# Mutating a nanobody against a four helix bundle protein

The target is a four helix bundle protein: MERNSLNSLGVYRKSLALRDMSEAVAAYFAQNREILSLRKIDSFRDDISKSLLADADLITKEVEQAALSNCHSSRMRSLSYVNIMTRNILAYCNGLERDGVKEKEYLNLLRREIRIFRVSFKKWRKSLINKND

The starting nanobody, numbered sequentially along its chain: EVQLVESGGGLVKPGGSLRLSCAASGFTISSYNMAWFRQAPGKEREFVSAILESGGILYARSVKGRFTISRDNAKNSLYLQMNSLRAEDTAVYYCAASGPEDSGGMLSSPQYWGQGTLVTVSS

In silico complex, binder last:
Amino acid sequence: MERNSLNSLGVYRKSLALRDMSEAVAAYFAQNREILSLRKIDSFRDDISKSLLADADLITKEVEQAALSNCHSSRMRSLSYVNIMTRNILAYCNGLERDGVKEKEYLNLLRREIRIFRVSFKKWRKSLINKND
Amino acid sequence: EVQLVESGGGLVKPGGSLRLSCAASGFTISSYNMAWFRQAPGKEREFVSAILESGGILYARSVKGRFTISRDNAKNSLYLQMNSLRAEDTAVYYCAASGPEDSGGMLSSPQYWGQGTLVTVSS
């Protein structure tokens, strides 16, 4: 598909919403306010917050790559990465909860965004697999 | 035409309270993600609080427990109640909005901005 059509793609918009929520959650639970500073990770929460930001951003990029790619194997690889990173974000939520964070409602907002994204992603992936290339 | 107009800023002593208002026009705020940002002199604009169209509420860690975001759908207005104010809360406060058609992130790239209202906390 063309790049200017990407913004009308439902799964892409849902990936942006997931990234936005992931950024909010990461910024909230990070103990170092300069979380993009890769040189100093002071705690488990900082490590999780960095990983959450990275994986959420990569999801949007892999959805974009899969949508724009003309190569079947590259497209399928991108779809596999999205599955892995989505599971990772769930694991980060569980890790923060196990570490004793109090604001569980923020984790539940993020889990809701993950569920919304996964429903959209599974439908979209099925349409790509069934597509005649 | 979308407009966001903030009001309620002023000078307040540490420990004091202020209530900011943001009057929205050109859209229905209950259908949008609404947020407050602030920018202190010489610093980057930073997230303060959001109320999502779903009703979810988020606060920056620095303001959690002191600030309360709310909206009044009948008046199409967003509010920020600021209690226990500190010198580091001194900033220009901005109302921001992102609609359902926005392809960018509300927290990183809000679609609409107000002009800001100055809050000064001085000992």

Every structure and change in binding here comes from computation, not measurement.

## S103W and M106N

Q: In the binder's CDR3, Ser103 has no steady partner and Met106 grazes target Asp20. Up, down or flat: binding after S103W and M106N?

A: Sharply down, by prediction, so the starting design remains our template. The mutant cannot be placed reliably on the target, leaving no contacts to explain why.

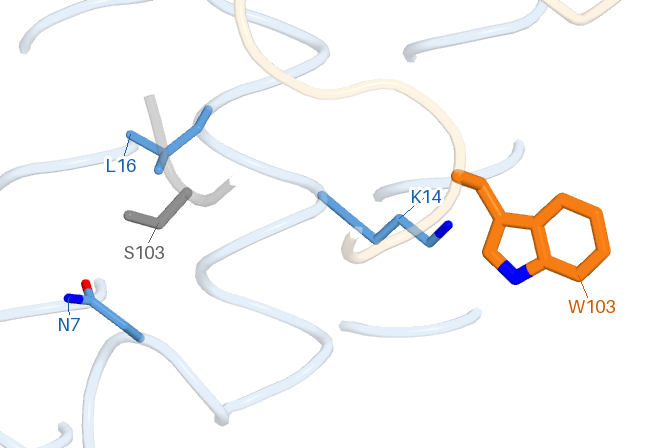
S103W overlaid on the template's pose, with the old side chain gray, the new one orange, and target Asn7, Lys14 and Leu16 blue. The close-ups each come from a single predicted structure, whose polar contacts are dashed; a bond that most other predictions lack is treated as absent in the text.

## L58F and G105R

Q: CDR2's Leu58 rests on target Met21, Tyr106 and Leu109, while CDR3's Gly105 brushes target Asp20. What do L58F and G105R do to complex formation?

A: It is predicted to be favoured, and this mutant becomes the template. In a shifted pose, Phe58 also reaches target Ala24 and Val25. Arg105 forms a salt bridge with target Asp57 and lies against target Glu23 and the like-charged Arg19. Fuller hydrophobic packing and the charge pair may both help.

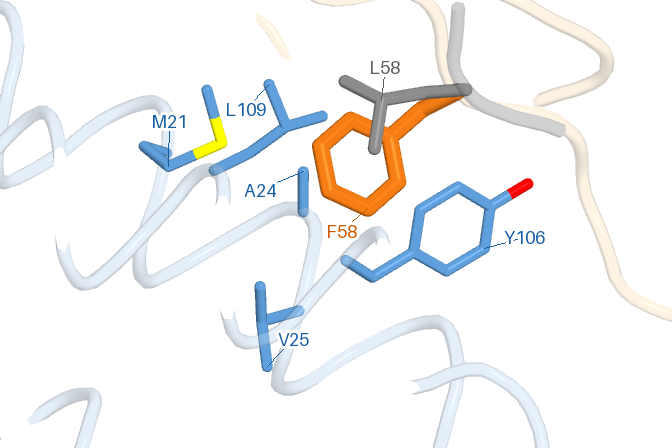
L58F among target Met21, Ala24, Val25, Tyr106 and Leu109.

## G99A

Q: CDR3's Gly99 makes no lasting target contact. True or false: with G99A, the binder no longer binds as well as the template.

A: False; it is predicted to bind better, and G99A is kept. Ala99 has no steady partner either, but binder Arg61 gains a salt bridge to target Glu103, while two backbone hydrogen bonds to target Arg19 disappear. Alanine, being less flexible, may help by restraining the loop.

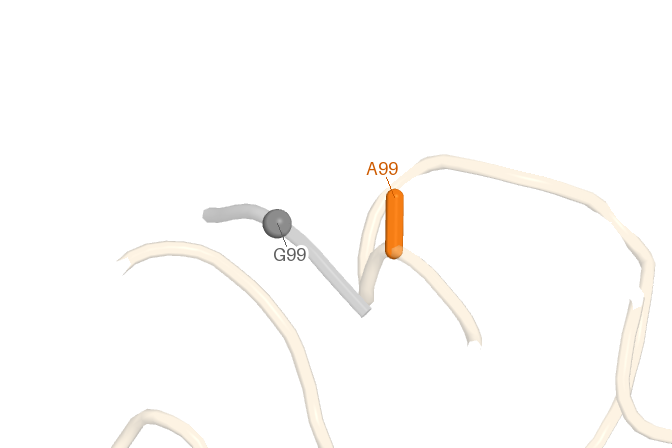
G99A, with no target residue near enough to draw.

## I57W and E101D

Q: CDR2's Ile57 skims target Tyr106 and Leu109. CDR3's Glu101 touches target Asn7 and forms a salt bridge with target Arg13. Evaluate I57W with E101D: better binder, worse or equivalent?

A: A far worse binder, as modelled. Trp57 still only skims the surface, Asp101 lacks the salt bridge, and binder Pro100 lets go of target Leu16 and Arg19. Either mutation could be responsible.

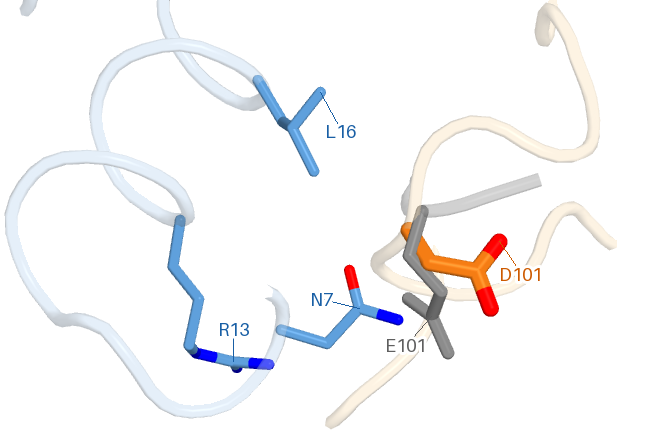
E101D beside target Asn7, Arg13 and Leu16.

## F58H

Q: Binder Phe58 covers target Met21, Ala24, Val25 and Tyr106. Does F58H send binding up, down or nowhere?

A: Predicted binding goes far down, and no dependable pose emerges. Histidine's smaller, polar ring probably suits this hydrophobic patch poorly.

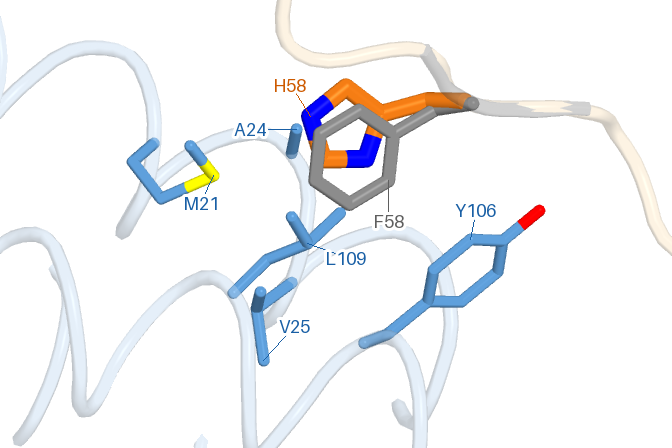
F58H overlaid on the template's pose, with target Met21, Ala24, Val25, Tyr106 and Leu109.

## L52Y and Y59V

Q: In CDR2, Leu52 lies against target Asp20 and Met21, and Tyr59 has a backbone hydrogen bond to target Tyr106. How does complex formation respond to L52Y and Y59V?

A: It is predicted to be disfavoured. Val59 preserves the backbone bond, but Tyr52 retains only target Met21, and binder Pro100 loses its contacts. The bulkier tyrosine may fit poorly, though the valine could also be at fault.

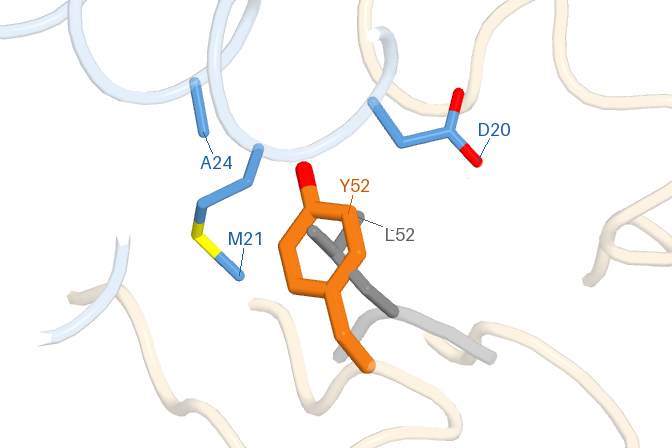
L52Y beside target Asp20, Met21 and Ala24.

## F58L and L107F

Q: Binder Phe58 occupies the hydrophobic patch, and CDR3's Leu107 meets target Glu23 and Ala24. True or false: with F58L and L107F, binding falls short of the template's.

A: False; computed binding is about the same, and the template stays. Leu58 misses target Val25, while Phe107 keeps its packing and adds a backbone hydrogen bond to target Glu23. A loss and a gain may cancel.

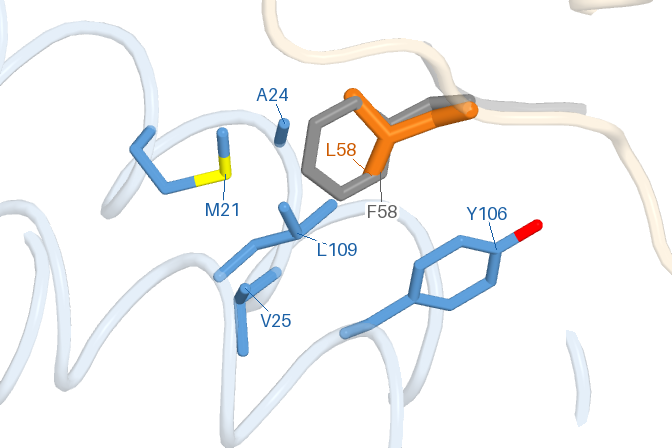
F58L among target Met21, Ala24, Val25, Tyr106 and Leu109.

## S54N and E101R

Q: CDR2's Ser54 lightly touches target Ala17, Met21 and Glu113, and binder Glu101 pairs with target Arg13. Do S54N and E101R make a better, worse or equivalent binder?

A: Much worse, in the prediction. Asn54 gains a hydrogen bond to target Glu113, but Arg101, resting on target Leu16, brings positive charge close to target Arg13. Repulsion is a plausible cause, though untested alone.

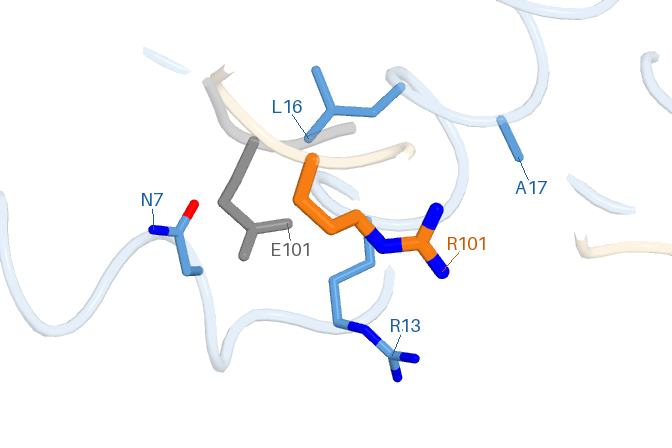
E101R near target Asn7, Arg13, Leu16 and Ala17.

## F58M and L107N

Q: Binder Phe58 and Leu107 both press against the target helix around Ala24. Up, down or flat after F58M and L107N?

A: Modelled binding is steeply down. Met58 holds target Met21 and Ala24 but loses Val25 and Tyr106, and Asn107 hardly reaches the target. Thinner packing at both sites is the likely cost.

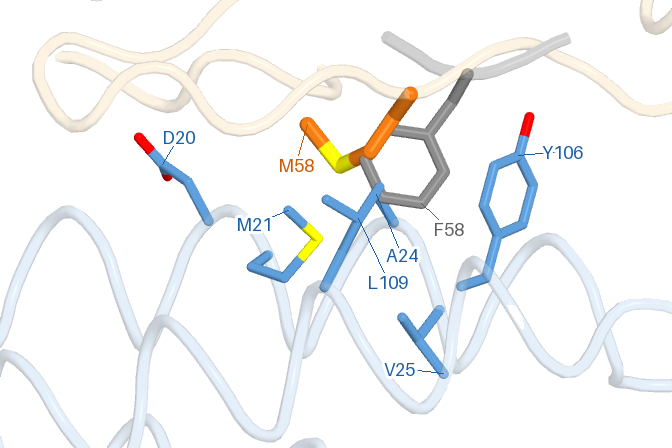
F58M with target Asp20, Met21, Ala24, Val25, Tyr106 and Leu109.

## F58L

Q: Binder Phe58 spans target Met21, Ala24, Val25 and Tyr106. What does F58L alone do to complex formation?

A: The prediction disfavours it. Leu58 again misses target Val25, suggesting that the ring's reach matters. Since the same mutation breaks even alongside L107F, Phe107 appears to compensate there.

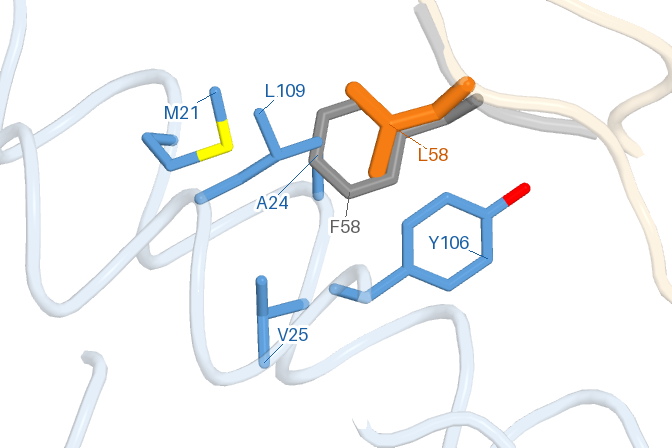
F58L facing target Met21, Ala24, Val25, Tyr106 and Leu109.

## P100D and E101Y

Q: CDR3's Pro100 sits on target Leu16 with a backbone hydrogen bond to target Arg19, and its neighbour Glu101 pairs with target Arg13. True or false: P100D with E101Y weakens binding.

A: True; it is expected to bind far less well. Asp100 loses proline's contacts and approaches the like-charged target Asp20. Tyr101 leans on target Asn7 and Arg13 without a salt bridge. Repulsion and a looser loop may both contribute.

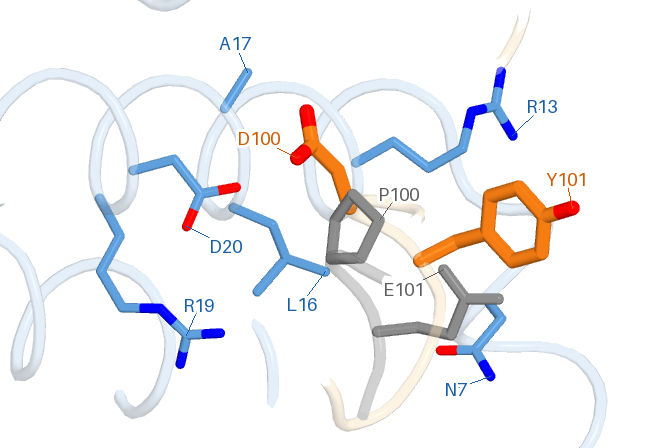
P100D and E101Y with target Asn7, Arg13, Leu16, Ala17, Arg19 and Asp20.

## E101Q and R105D

Q: Binder Glu101 and Arg105 form salt bridges with target Arg13 and Asp57, respectively. Judge E101Q with R105D: better, worse or equivalent?

A: Far worse by computation, with no trustworthy pose. Both charge pairs are removed, and Asp105 might repel target Asp57, but this is inference from chemistry alone.

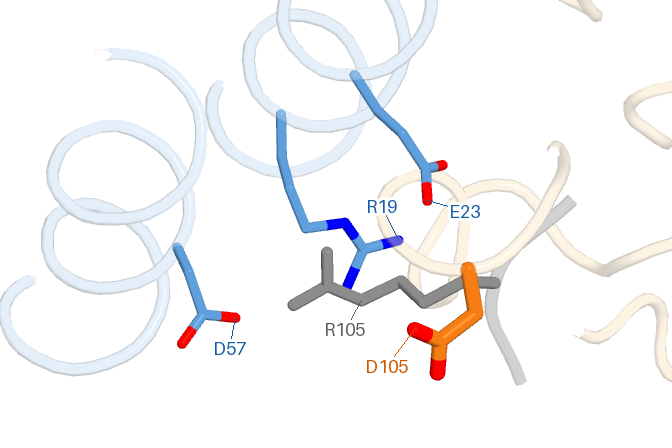
R105D overlaid on the template's pose, near target Arg19, Glu23 and Asp57.

## E101S and D102Y

Q: In CDR3, Glu101 engages target Asn7 and Arg13, while Asp102 has no stable contact. Up, down or flat with E101S and D102Y?

A: Predicted binding is up, and both mutations enter the template. Ser101 gives up the salt bridge, which is evidently dispensable here. Tyr102 makes a backbone hydrogen bond to target Arg19, and binder Arg105 no longer crowds that positive charge. The loop may sit better, though neither mutation can claim sole credit.

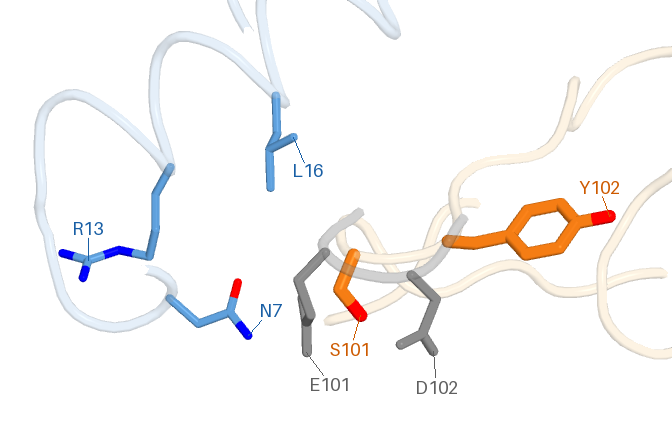
E101S and D102Y near target Asn7, Arg13 and Leu16.

## F58Y and S101N

Q: Binder Phe58 now reaches target Leu109 too, and binder Ser101 grazes target Asn7 and Leu16. How do F58Y and S101N affect complex formation?

A: It is predicted to be strongly disfavoured. Asn101 settles against target Asn7, but Tyr58 keeps only target Ala24 and Tyr106. The hydrophobic patch may tolerate the added hydroxyl poorly, although S101N could share the blame.

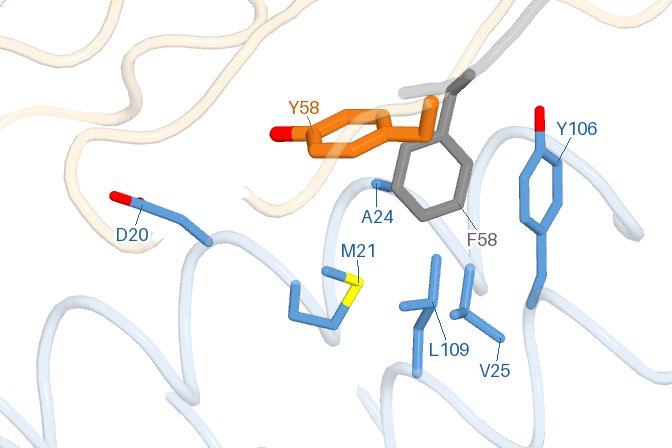
F58Y with target Asp20, Met21, Ala24, Val25, Tyr106 and Leu109.

## F58A

Q: Binder Phe58 lies on the patch around target Met21 and Tyr106. True or false: the F58A mutant binds less well than the template.

A: True, by a wide predicted margin. Ala58 scarcely meets target Ala24 and Tyr106, and binder Arg61 loses its bonds to target Tyr28 and Glu103. A methyl group presumably leaves the patch unfilled.

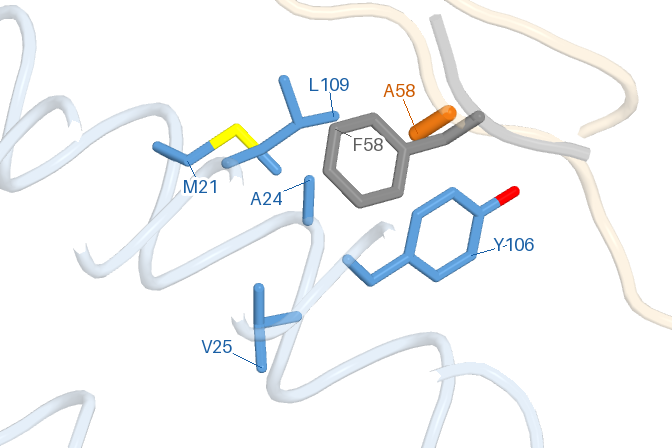
F58A among target Met21, Ala24, Val25, Tyr106 and Leu109.

## S54R and Y59N

Q: Binder Ser54 brushes target Met21 and Glu113, and binder Tyr59 has its backbone bond to target Tyr106. Evaluate S54R with Y59N: better, worse or equivalent?

A: About equivalent, as modelled, so the template stands. Asn59 keeps the backbone bond. Arg54 contacts target Ala17 and Ile116 and forms a salt bridge with target Glu113, a gain perhaps offset by nearby target Arg112.

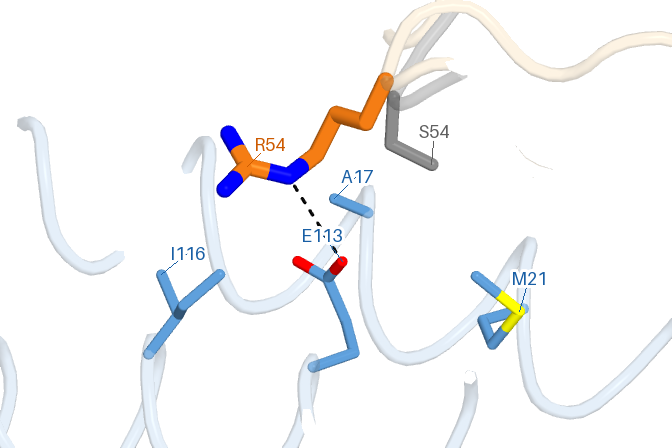
S54R beside target Ala17, Met21, Glu113 and Ile116.

## What the target wants

The best design carries L58F, G99A, E101S, D102Y and G105R, and is predicted to bind far better than the start: EVQLVESGGGLVKPGGSLRLSCAASGFTISSYNMAWFRQAPGKEREFVSAILESGGIFYARSVKGRFTISRDNAKNSLYLQMNSLRAEDTAVYYCAASAPSYSGRMLSSPQYWGQGTLVTVSS

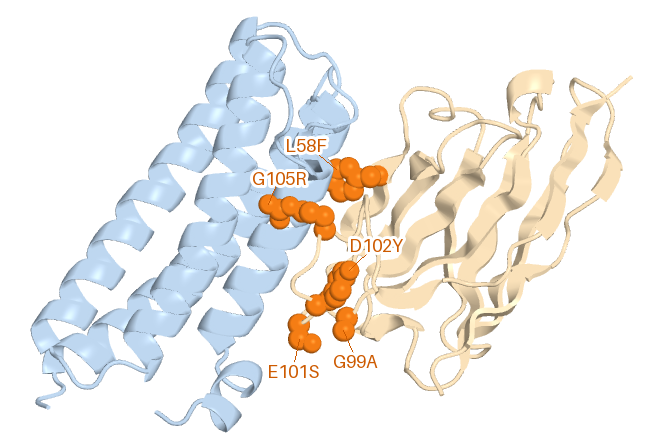
The final complex, with the target pale blue, the binder pale orange and side chains that differ from the start as orange spheres.

The predictions most clearly favour a large, nonpolar ring at binder position 58, covering target Met21, Ala24, Val25, Tyr106 and Leu109. Leucine does worse than phenylalanine, and histidine and alanine far worse, as do double mutants carrying methionine or tyrosine. Nearby, the framework's positive Arg61 and Lys64 pair with target Glu103 and Glu105.

In CDR3, they favour alanine over glycine at 99, Pro100 and Tyr102 with backbone bonds to target Arg19, a positive Arg105 facing target Asp57, and a sizeable hydrophobic residue at 107 against target Glu23 and Ala24. Much of this rests on paired mutations. With that caution, they argue against acids at binder positions 100 and 105, and against arginine at 101 beside target Arg13.